# Designing a minibinder for an archaeal peroxiredoxin

How does a small protein grip a surface where long, positively charged side chains surround a modest nonpolar patch? Charged groups give up contact with water when they enter an interface, and nonpolar groups need a matching shape. That is the problem posed by this site on a thioredoxin-dependent peroxiredoxin from Archaea.

Target sequence: MLKEGNLAPDFELTSNNGEKVKLSNFKGRFVVLYFYPRAMTAGCTREGLRFNELYDDFKKLNVEILGVSTDSVDKIKKFSERYGFKFKLLSDAEGYVVGLYGVKKDSTSLAAERTTFIIDPNGIIVKILKNIRPAEKHADQSLEELKKIINK

Starting binder, a helical protein of 76 residues: QRELTEAELIALAEYLLEQFREYRARNPGSDLPYLSEDDLDEFDEEELRRFLGMSQEEQDRFFRRLQRRKRERLRR

Predicted structure:
């Protein structure tokens, strides 16, 4: 089980626009790596839209937002295009990264449990946010935690 | 075949949640696991449209099926 202070496991996944994205490419910047259960659901849509509403606030802090689910590349492409997401979605269709981060919803599904990792510029997990309600508050809480870390 | 707006998607999800509350009121004392908002907020547009087209009897069966699936997951 990953905890605060651990190195974030590296990975490479395909994004919603077909690019290969490697987590370690973002060393030097904070990363908000959020896992969500399934594209196009009301909860995941609200969460994604809230990250989108706050996108400029994250950008001002030089923070990268990456959303991960076990949906196919085609599905996350449609999801991002439909709602105009300004950040990247990554497809973990095989469930490998979900398993690596220990965020499987249960043993019978590849779907991720709603979990957000804040990763510092050295690749260290500095905050883990789990199952915040309502779902879109993952975005608000991520920004609040980042402000505490960066500005203090 | 028009895609739902965010507001329409959320309204349909809220309708499903309201129907679950009514189902629970009609089915007190069940030993099947409680479905939380998180359990009920994970349906996509196609599933929500399908739910909307169900009769109350079909919706009740849908909720009972979800509860049984949750029970099986909790046993594993």
């Amino acid at each position: 089980m990953l905890k605060e202070g651990n190195l974030a496991p590296d990975f490479e996944l395909t994004s919603n626009n077909g690019e290969k994205v490697k987590l370690s490419n973002f060393k030097g910047r904070f990363v908000v790596l959020y896992f969500y259960p399934r594209a196009m659901t009301a909860g995941c849509t609200r969460e994604g839209l809230r990250f989108n509403e706050l996108y400029d606030d994250f950008k001002k802090l030089n923070v990268e937002i990456l959303g991960v689910s076990t949906d196919s590349v085609d599905k996350i492409k449609k999801f991002s295009e439909r709602y105009g997401f300004k950040f990247k979605l990554l497809s973990d269709a095989e469930g490998y990264v979900v398993g690596l981060y220990g965020v499987k919803k249960d043993s019978t599904s590849l779907a991720a449990e709603r979990t957000t990792f804040i990763i510092d510029p050295n690749g260290i997990i500095v905050k883990i946010l789990k199952n915040i309600r309502p779902a879109e508050k993952h975005a608000d809480q991520s920004l609040e935690e980042l402000k505490k870390i960066i500005n203090k | 075949q028009r895609e739902l707006t965010e507001a329409e998607l959320i309204a349909l999800a809220e309708y499903l949640l309201e129907q679950f509350r009514e189902y629970r009121a009609r089915n007190p004392g069940s030993d099947l696991p409680y479905l939380s908002e998180d359990d009920l907020d994970e349906f996509d547009e196609e599933e929500l449209r399908r739910f909307l087209g169900m009769s109350q009897e079909e919706q009740d069966r849908f909720f009972r099926r979800l509860q049984r699936r949750k029970r099986e997951r909790l046993r594993r």

Every structure and binding outcome here is computed, and none is measured in an assay. Each trial alters the working design, meaning the best so far, and is compared with it. Residues belong to the binder unless marked as the target's.

## p.Ile10Thr + p.Asp44Asn + p.Glu47Asp + p.Arg73Leu

Ile10 rests against target Arg46, Asp44 and Glu47 form salt bridges with target Arg38, and Arg73 pairs with target Asp106. Do these changes impair binding?

Yes, predicted binding is severely impaired, and no reliable complex emerges. Removing two charges and making a packing residue polar could all contribute.

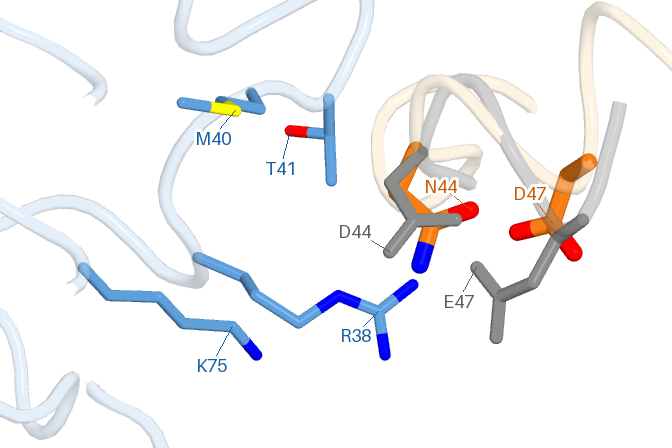
p.Asp44Asn + p.Glu47Asp near target Arg38 and Met40, with old side chains gray, new ones orange and target residues blue. Here and below, any dashes link polar atoms that lie close in one sampled model; the text follows the consensus of the predictions, so the two can differ.

## p.Glu6Ser + p.Asp41Gln + p.Asp44Ser + p.Glu45Arg

Glu6 touches target Leu49, while Asp41, Asp44 and Glu45 pair with target Arg46, Arg38 and Arg82, respectively. Is replacing them bad news?

Yes, predicted binding suffers badly, leaving the binder's placement uncertain. Removing four acids and adding an arginine plausibly weakens attraction to this positive surface.

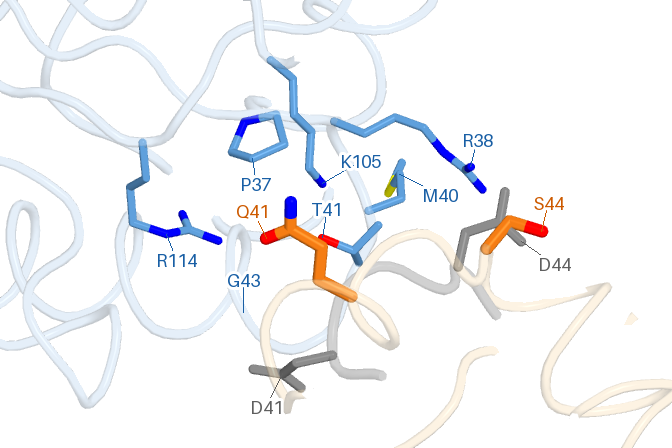
p.Asp41Gln + p.Asp44Ser, laid onto the earlier design's pose, near target Arg38, Met40 and Gly43.

## p.Glu3Pro + p.Leu40Val + p.Glu47Asp + p.Gly53Ala

Glu3 pairs with target Arg82 and Glu47 with target Arg38, while Leu40 and Gly53 make no lasting contact. Suppose all four change: what happens to binding?

It probably weakens. Without a dependable model of the complex, the cause stays open.

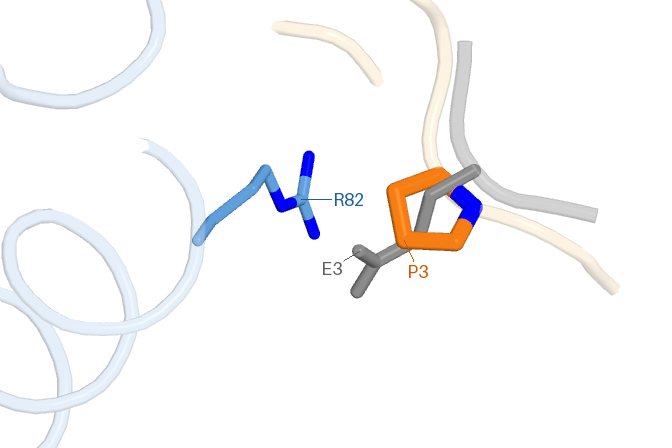
p.Glu3Pro beside target Arg82.

## p.Glu3Gln + p.Leu9Trp + p.Asp38Glu + p.Asp44Ser

Consider Leu9, which lies on target Ala42 and Thr45, and the three acids, which pair with target Arg82, Arg133 and Arg38. Do these changes raise, lower or preserve binding?

They lower predicted binding, and no clear docking remains. Tryptophan may be too bulky, but disturbed salt bridges could equally be responsible.

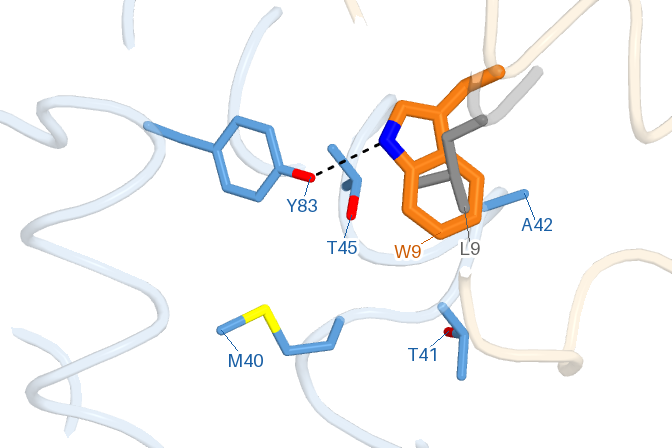
p.Leu9Trp near target Thr41, Ala42 and Thr45.

## p.Leu9Phe + p.Leu17Ile

In the first helix, Leu9 covers target Ala42 and Thr45, while Leu17 has no regular target partner. Does this variant bind more tightly than the working design?

Yes, it is predicted to, and both changes carry forward. Phe9 keeps the old contacts and adds target Thr41, while the backbones of Asp41 and Phe43 gain hydrogen bonds to that of target Ala42. The flat ring probably fills this patch better, though its effect is not separated from Ile17's.

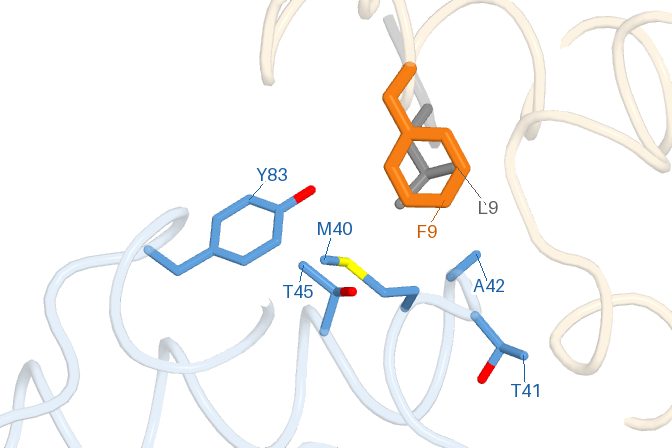
p.Leu9Phe near target Thr41, Ala42 and Thr45.

## p.Glu6Ile + p.Asp41Trp + p.Glu42His + p.Glu47Thr

Glu6 lies against target Leu49 and Tyr83. Asp41, Glu42 and Glu47 pair with target Arg46, Lys105 and Arg38. Does replacing them impair binding?

Yes, modelled binding falls. Ile6 keeps the same neighbours and Trp41 leans on target Ala42, Gly43 and Arg46, but all three salt bridges vanish. Added packing apparently fails to repay the lost charge pairing.

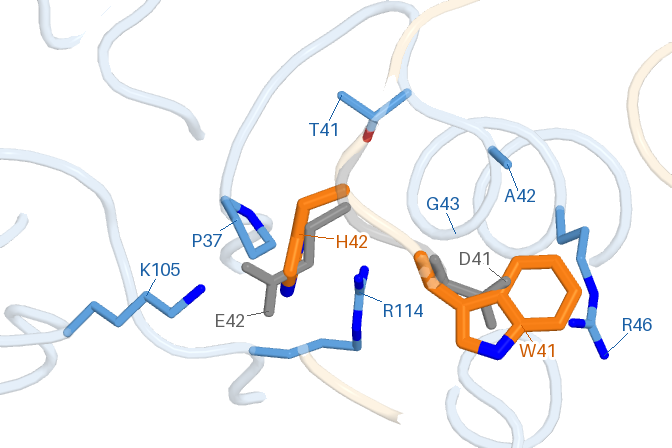
p.Asp41Trp + p.Glu42His near target Ala42, Arg46 and Lys105.

## p.Asp41Asn

Asp41, in the second helix, pairs with target Arg46 and bonds backbone to backbone with target Ala42 and Gly43. Is its neutral lookalike bad news?

Yes, predicted binding suffers. Asn41 retains the backbone bonds but offers target Arg46 a hydrogen bond in place of a salt bridge. Since the shape hardly changes, the negative charge itself appears to matter.

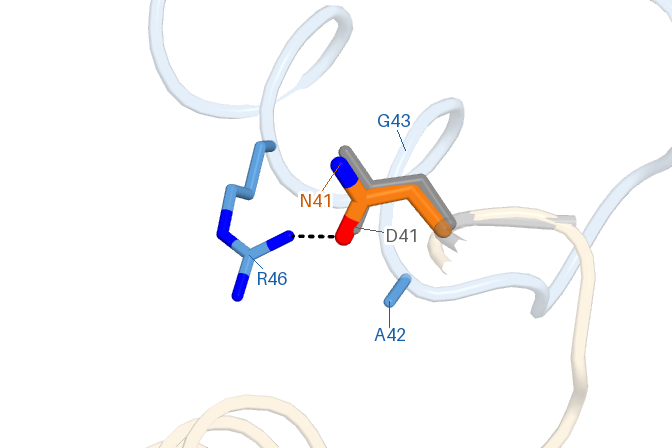
p.Asp41Asn beside target Ala42, Gly43 and Arg46.

## p.Ala13Ser + p.Ser36Thr + p.Gly53Ala + p.Phe62Leu

Ala13 grazes target Ala42 and Ser36 grazes target Arg133, while Gly53 and Phe62 lack stable target contacts. Suppose these changes are introduced: what follows?

Binding is expected to improve, and all four are kept. Ser13 hydrogen-bonds to target Arg46, and Ile10 and Leu40 gain packing with target Leu49 and Ala42. Asp41 rearranges, trading its salt bridge with target Arg46 for one with target Arg114. As the only new residue in steady contact, Ser13 is a plausible contributor, but it is not tested alone.

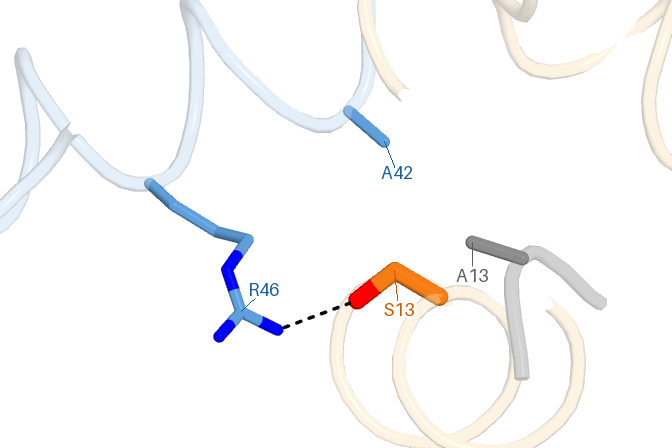
p.Ala13Ser beside target Ala42 and Arg46.

## p.Glu6Tyr + p.Asp41Glu + p.Glu42Gln + p.Glu47Arg

Consider Asp41, now also hydrogen-bonded to target Thr41, Gly43 and Cys44. Glu6 touches target Leu49 and Tyr83, Glu42 brushes target Arg38 and Lys105, and Glu47 pairs with target Arg38. Does binding rise, fall or hold?

It falls sharply in the prediction, with no trustworthy complex. A longer acid may not fit Asp41's network, and Arg47 may repel target Arg38.

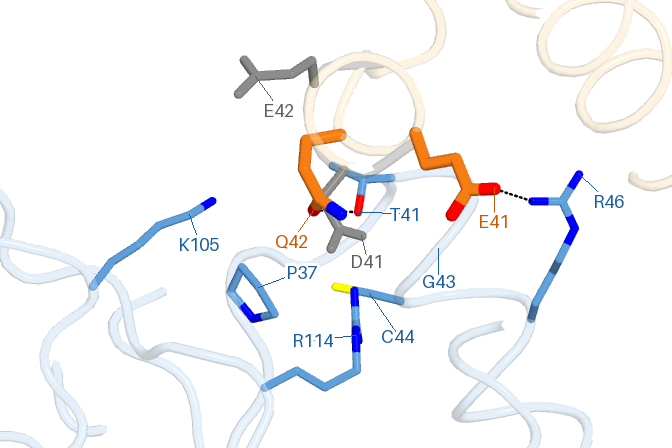
p.Asp41Glu + p.Glu42Gln near target Thr41, Lys105 and Arg114.

## p.Glu45Gln

Glu45, in the third helix, forms a salt bridge with target Arg82. Does the glutamine variant bind more tightly?

No, it is predicted to bind far less tightly. Gln45 only skims target Met40, Arg82 and Tyr83. Glu6, Ile10 and Leu40 lose some packing, although Asp41 regains target Arg46. Glutamine is about glutamate's size, so the charge probably helps position the whole binder.

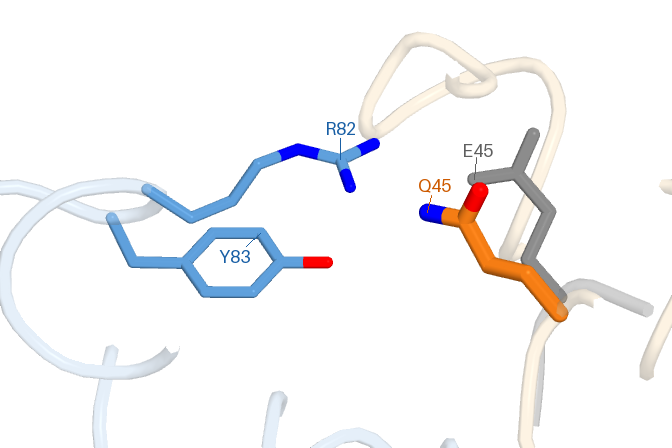
p.Glu45Gln beside target Arg82 and Tyr83.

## p.Leu4Ser + p.Ile10Val + p.Asp41Asn + p.Glu45Phe

Leu4's backbone and Glu45 hold target Arg82, Ile10 touches target Arg46 and Leu49, and Asp41 pairs with target Arg114. Do these changes impair binding?

Yes, computed binding drops steeply, and the binder cannot be placed reliably. This fits the losses seen when Asp41 and Glu45 are neutralized separately, and says little about the other changes.

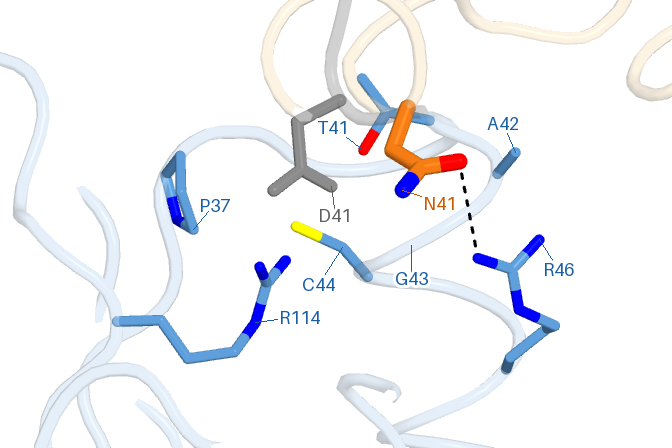
p.Asp41Asn near target Thr41, Arg46 and Arg114.

## p.Asp38Phe + p.Leu40Ala

In the second helix, Asp38 pairs with target Arg133, and Leu40 nestles against target Ala42 and Arg46. Are these changes bad news?

Yes, predicted binding suffers greatly. Phe38 finds no lasting partner, Ala40 scarcely reaches target Ala42, and Asp41 loses contacts with target Pro37 and Arg38. Lost charge and lost bulk may both matter.

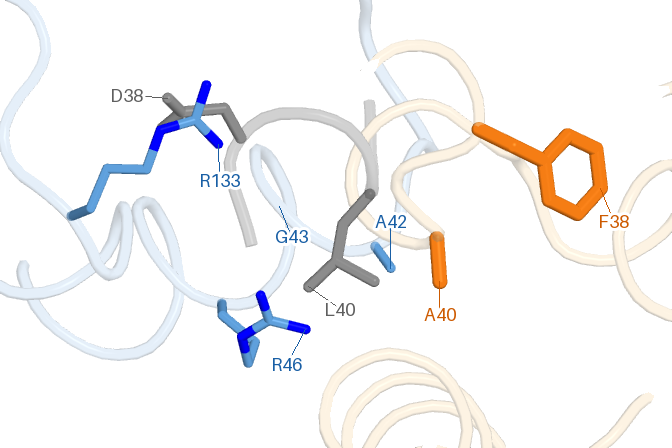
p.Asp38Phe + p.Leu40Ala near target Ala42, Arg46 and Arg133.

## p.Phe9Glu + p.Ser13Gly + p.Gln19Ala + p.Thr36Asp

Phe9 covers target Thr41, Ala42 and Thr45, and Ser13 bonds to target Arg46. Gln19 and Thr36 have no persistent target partners. Suppose all four change: what happens?

Binding is expected to weaken greatly, and no convincing complex forms. Burying a charge where the ring sat is probably costly, and glycine both removes a hydroxyl and tends to loosen helices.

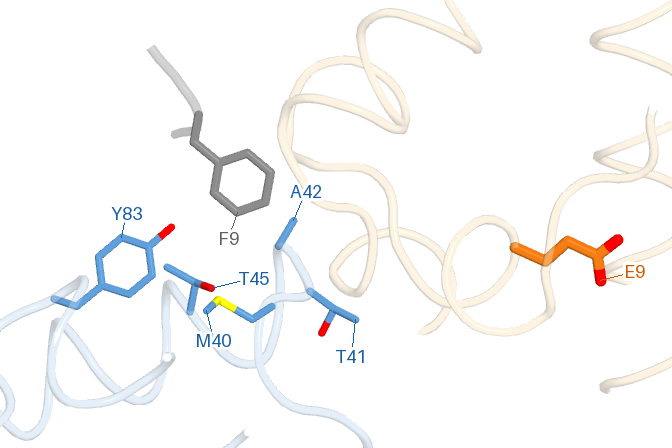
p.Phe9Glu, laid onto the earlier design's pose, near target Thr41, Ala42 and Thr45.

## p.Leu40Ile + p.Glu45Tyr

Consider Leu40, against target Ala42 and Arg46, and Glu45, paired with target Arg82. Do these replacements raise, lower or preserve binding?

They lower predicted binding drastically, leaving the docking unresolved. Losing Glu45's charge could suffice, so isoleucine's effect remains unknown.

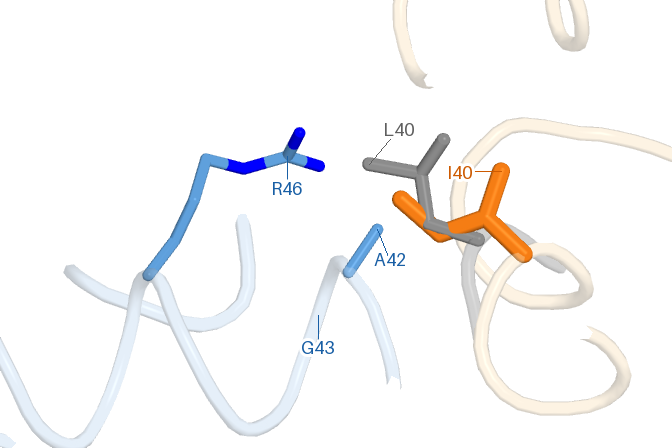
p.Leu40Ile beside target Ala42, Gly43 and Arg46.

## p.Glu6Ser

Glu6, in the first helix, lies against target Leu49 and Tyr83 without a salt bridge. Does the serine variant bind more tightly?

Yes, modelled binding tightens, and Ser6 joins the working design. It still touches target Leu49, while Glu37 gains a salt bridge with target Arg133 and Asp41 regains its backbone bond to target Ala42, though the second helix loses some packing. Removing an unpaired charge beside a nonpolar residue may let the binder settle better.

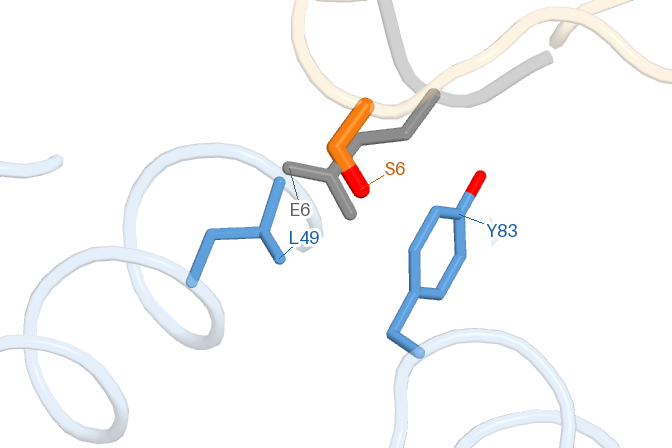
p.Glu6Ser beside target Leu49 and Tyr83.

## p.Glu42Ala

Glu42 pairs with target Lys105, and its backbone bonds to target Arg38. Does alanine impair binding?

Yes, predicted binding declines. The backbone bond survives, which points to the missing salt bridge as the cause.

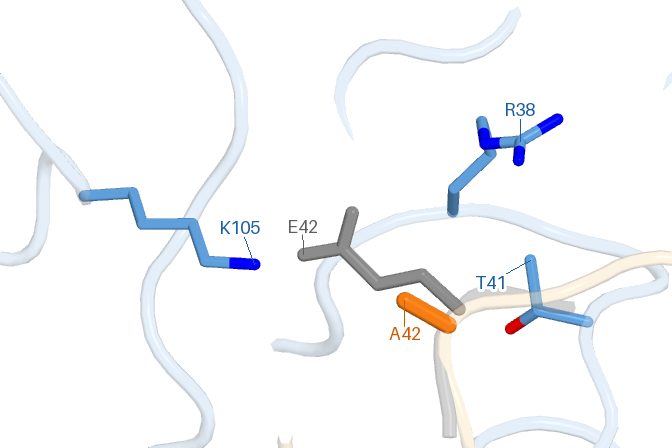
p.Glu42Ala near target Arg38, Thr41 and Lys105.

## p.Glu3Pro + p.Ile10Val + p.Pro28Ala + p.Asp31Pro

Glu3 pairs with target Arg82 and Ile10 touches target Leu49, while loop residues Pro28 and Asp31 make no sustained contact. Is this combination bad news?

No, it is good news: predicted binding rises, and all four changes stay. Pro3 only brushes target Arg82, Val10 rests on target Arg46, and Ser13 gains packing with target Ala42. A better seated helix or stiffer loops might explain the gain, but no change is isolated.

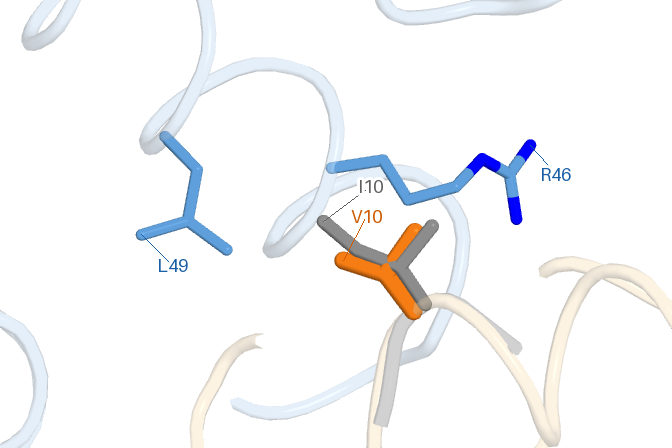
p.Ile10Val beside target Arg46 and Leu49.

## p.Ile17Tyr

Ile17, in the first helix, just reaches target Arg133. Suppose tyrosine takes its place: what happens to binding?

It probably weakens, so Ile17 stays. Tyr17 presses on target Arg46, which gains bonds to Val10 and Glu14 but loses its salt bridge with Asp41. Ser13 also loses its packing with target Ala42. The ring seems to draw the arginine into a less useful arrangement.

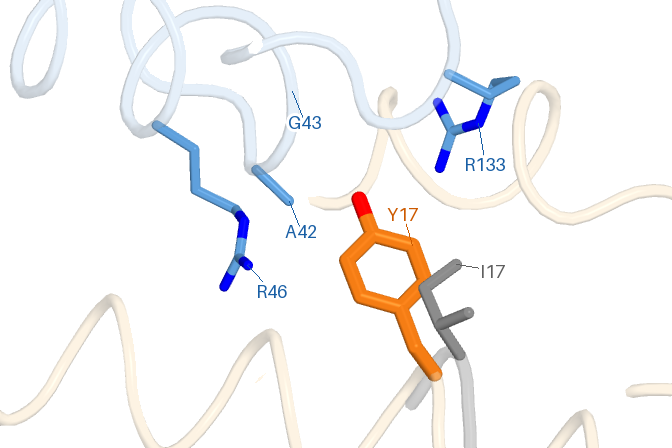
p.Ile17Tyr near target Ala42, Arg46 and Arg133.

## What the target wants from a binder

The best design overall is the one completed by p.Glu3Pro + p.Ile10Val + p.Pro28Ala + p.Asp31Pro. Its interface is modelled with confidence, and its predicted binding is far better than the starting binder's.

Final sequence: QRPLTSAEFVALSEYLIEQFREYRARNAGSPLPYLTEDDLDEFDEEELRRFLAMSQEEQDRLFRRLQRRKRERLRR

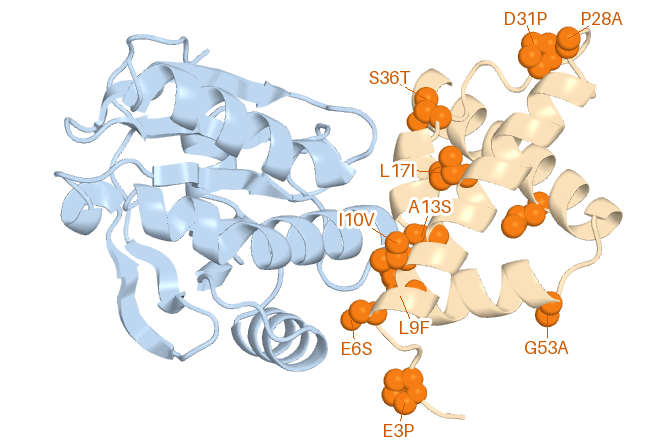
The final complex, with the target pale blue, the binder pale orange and side chains that differ from the start as orange spheres.

The predictions favor acids placed opposite the target's positive side chains. Single changes support Glu45 against target Arg82 most strongly, followed by Asp41, finally paired with target Arg46 and Arg133, and Glu42 against target Lys105. Glu37 and Asp38 also engage target Arg133, though neither is tested alone.

Along the first helix, the favored design puts a phenylalanine at position 9 over target Thr41, Ala42 and Thr45, and a small, neutral Ser6 beside target Leu49. Compact Val10 and hydrogen-bonding Ser13 meet target Arg46. Of these, only Ser6 has its benefit isolated. Backbone bonds complete the fit, from Asp41, Glu42 and Phe43 to the target's Arg38, Ala42 and Gly43, and from Leu4 to target Arg82.

The predictions discourage neutralizing positions 41, 42 or 45 and placing tyrosine at 17. Less directly, they warn against a charge at 9 and against removing Asp38's charge together with Leu40's bulk. Glu3 and Glu6 can both go, so where an acid sits appears to matter more than how many the binder carries.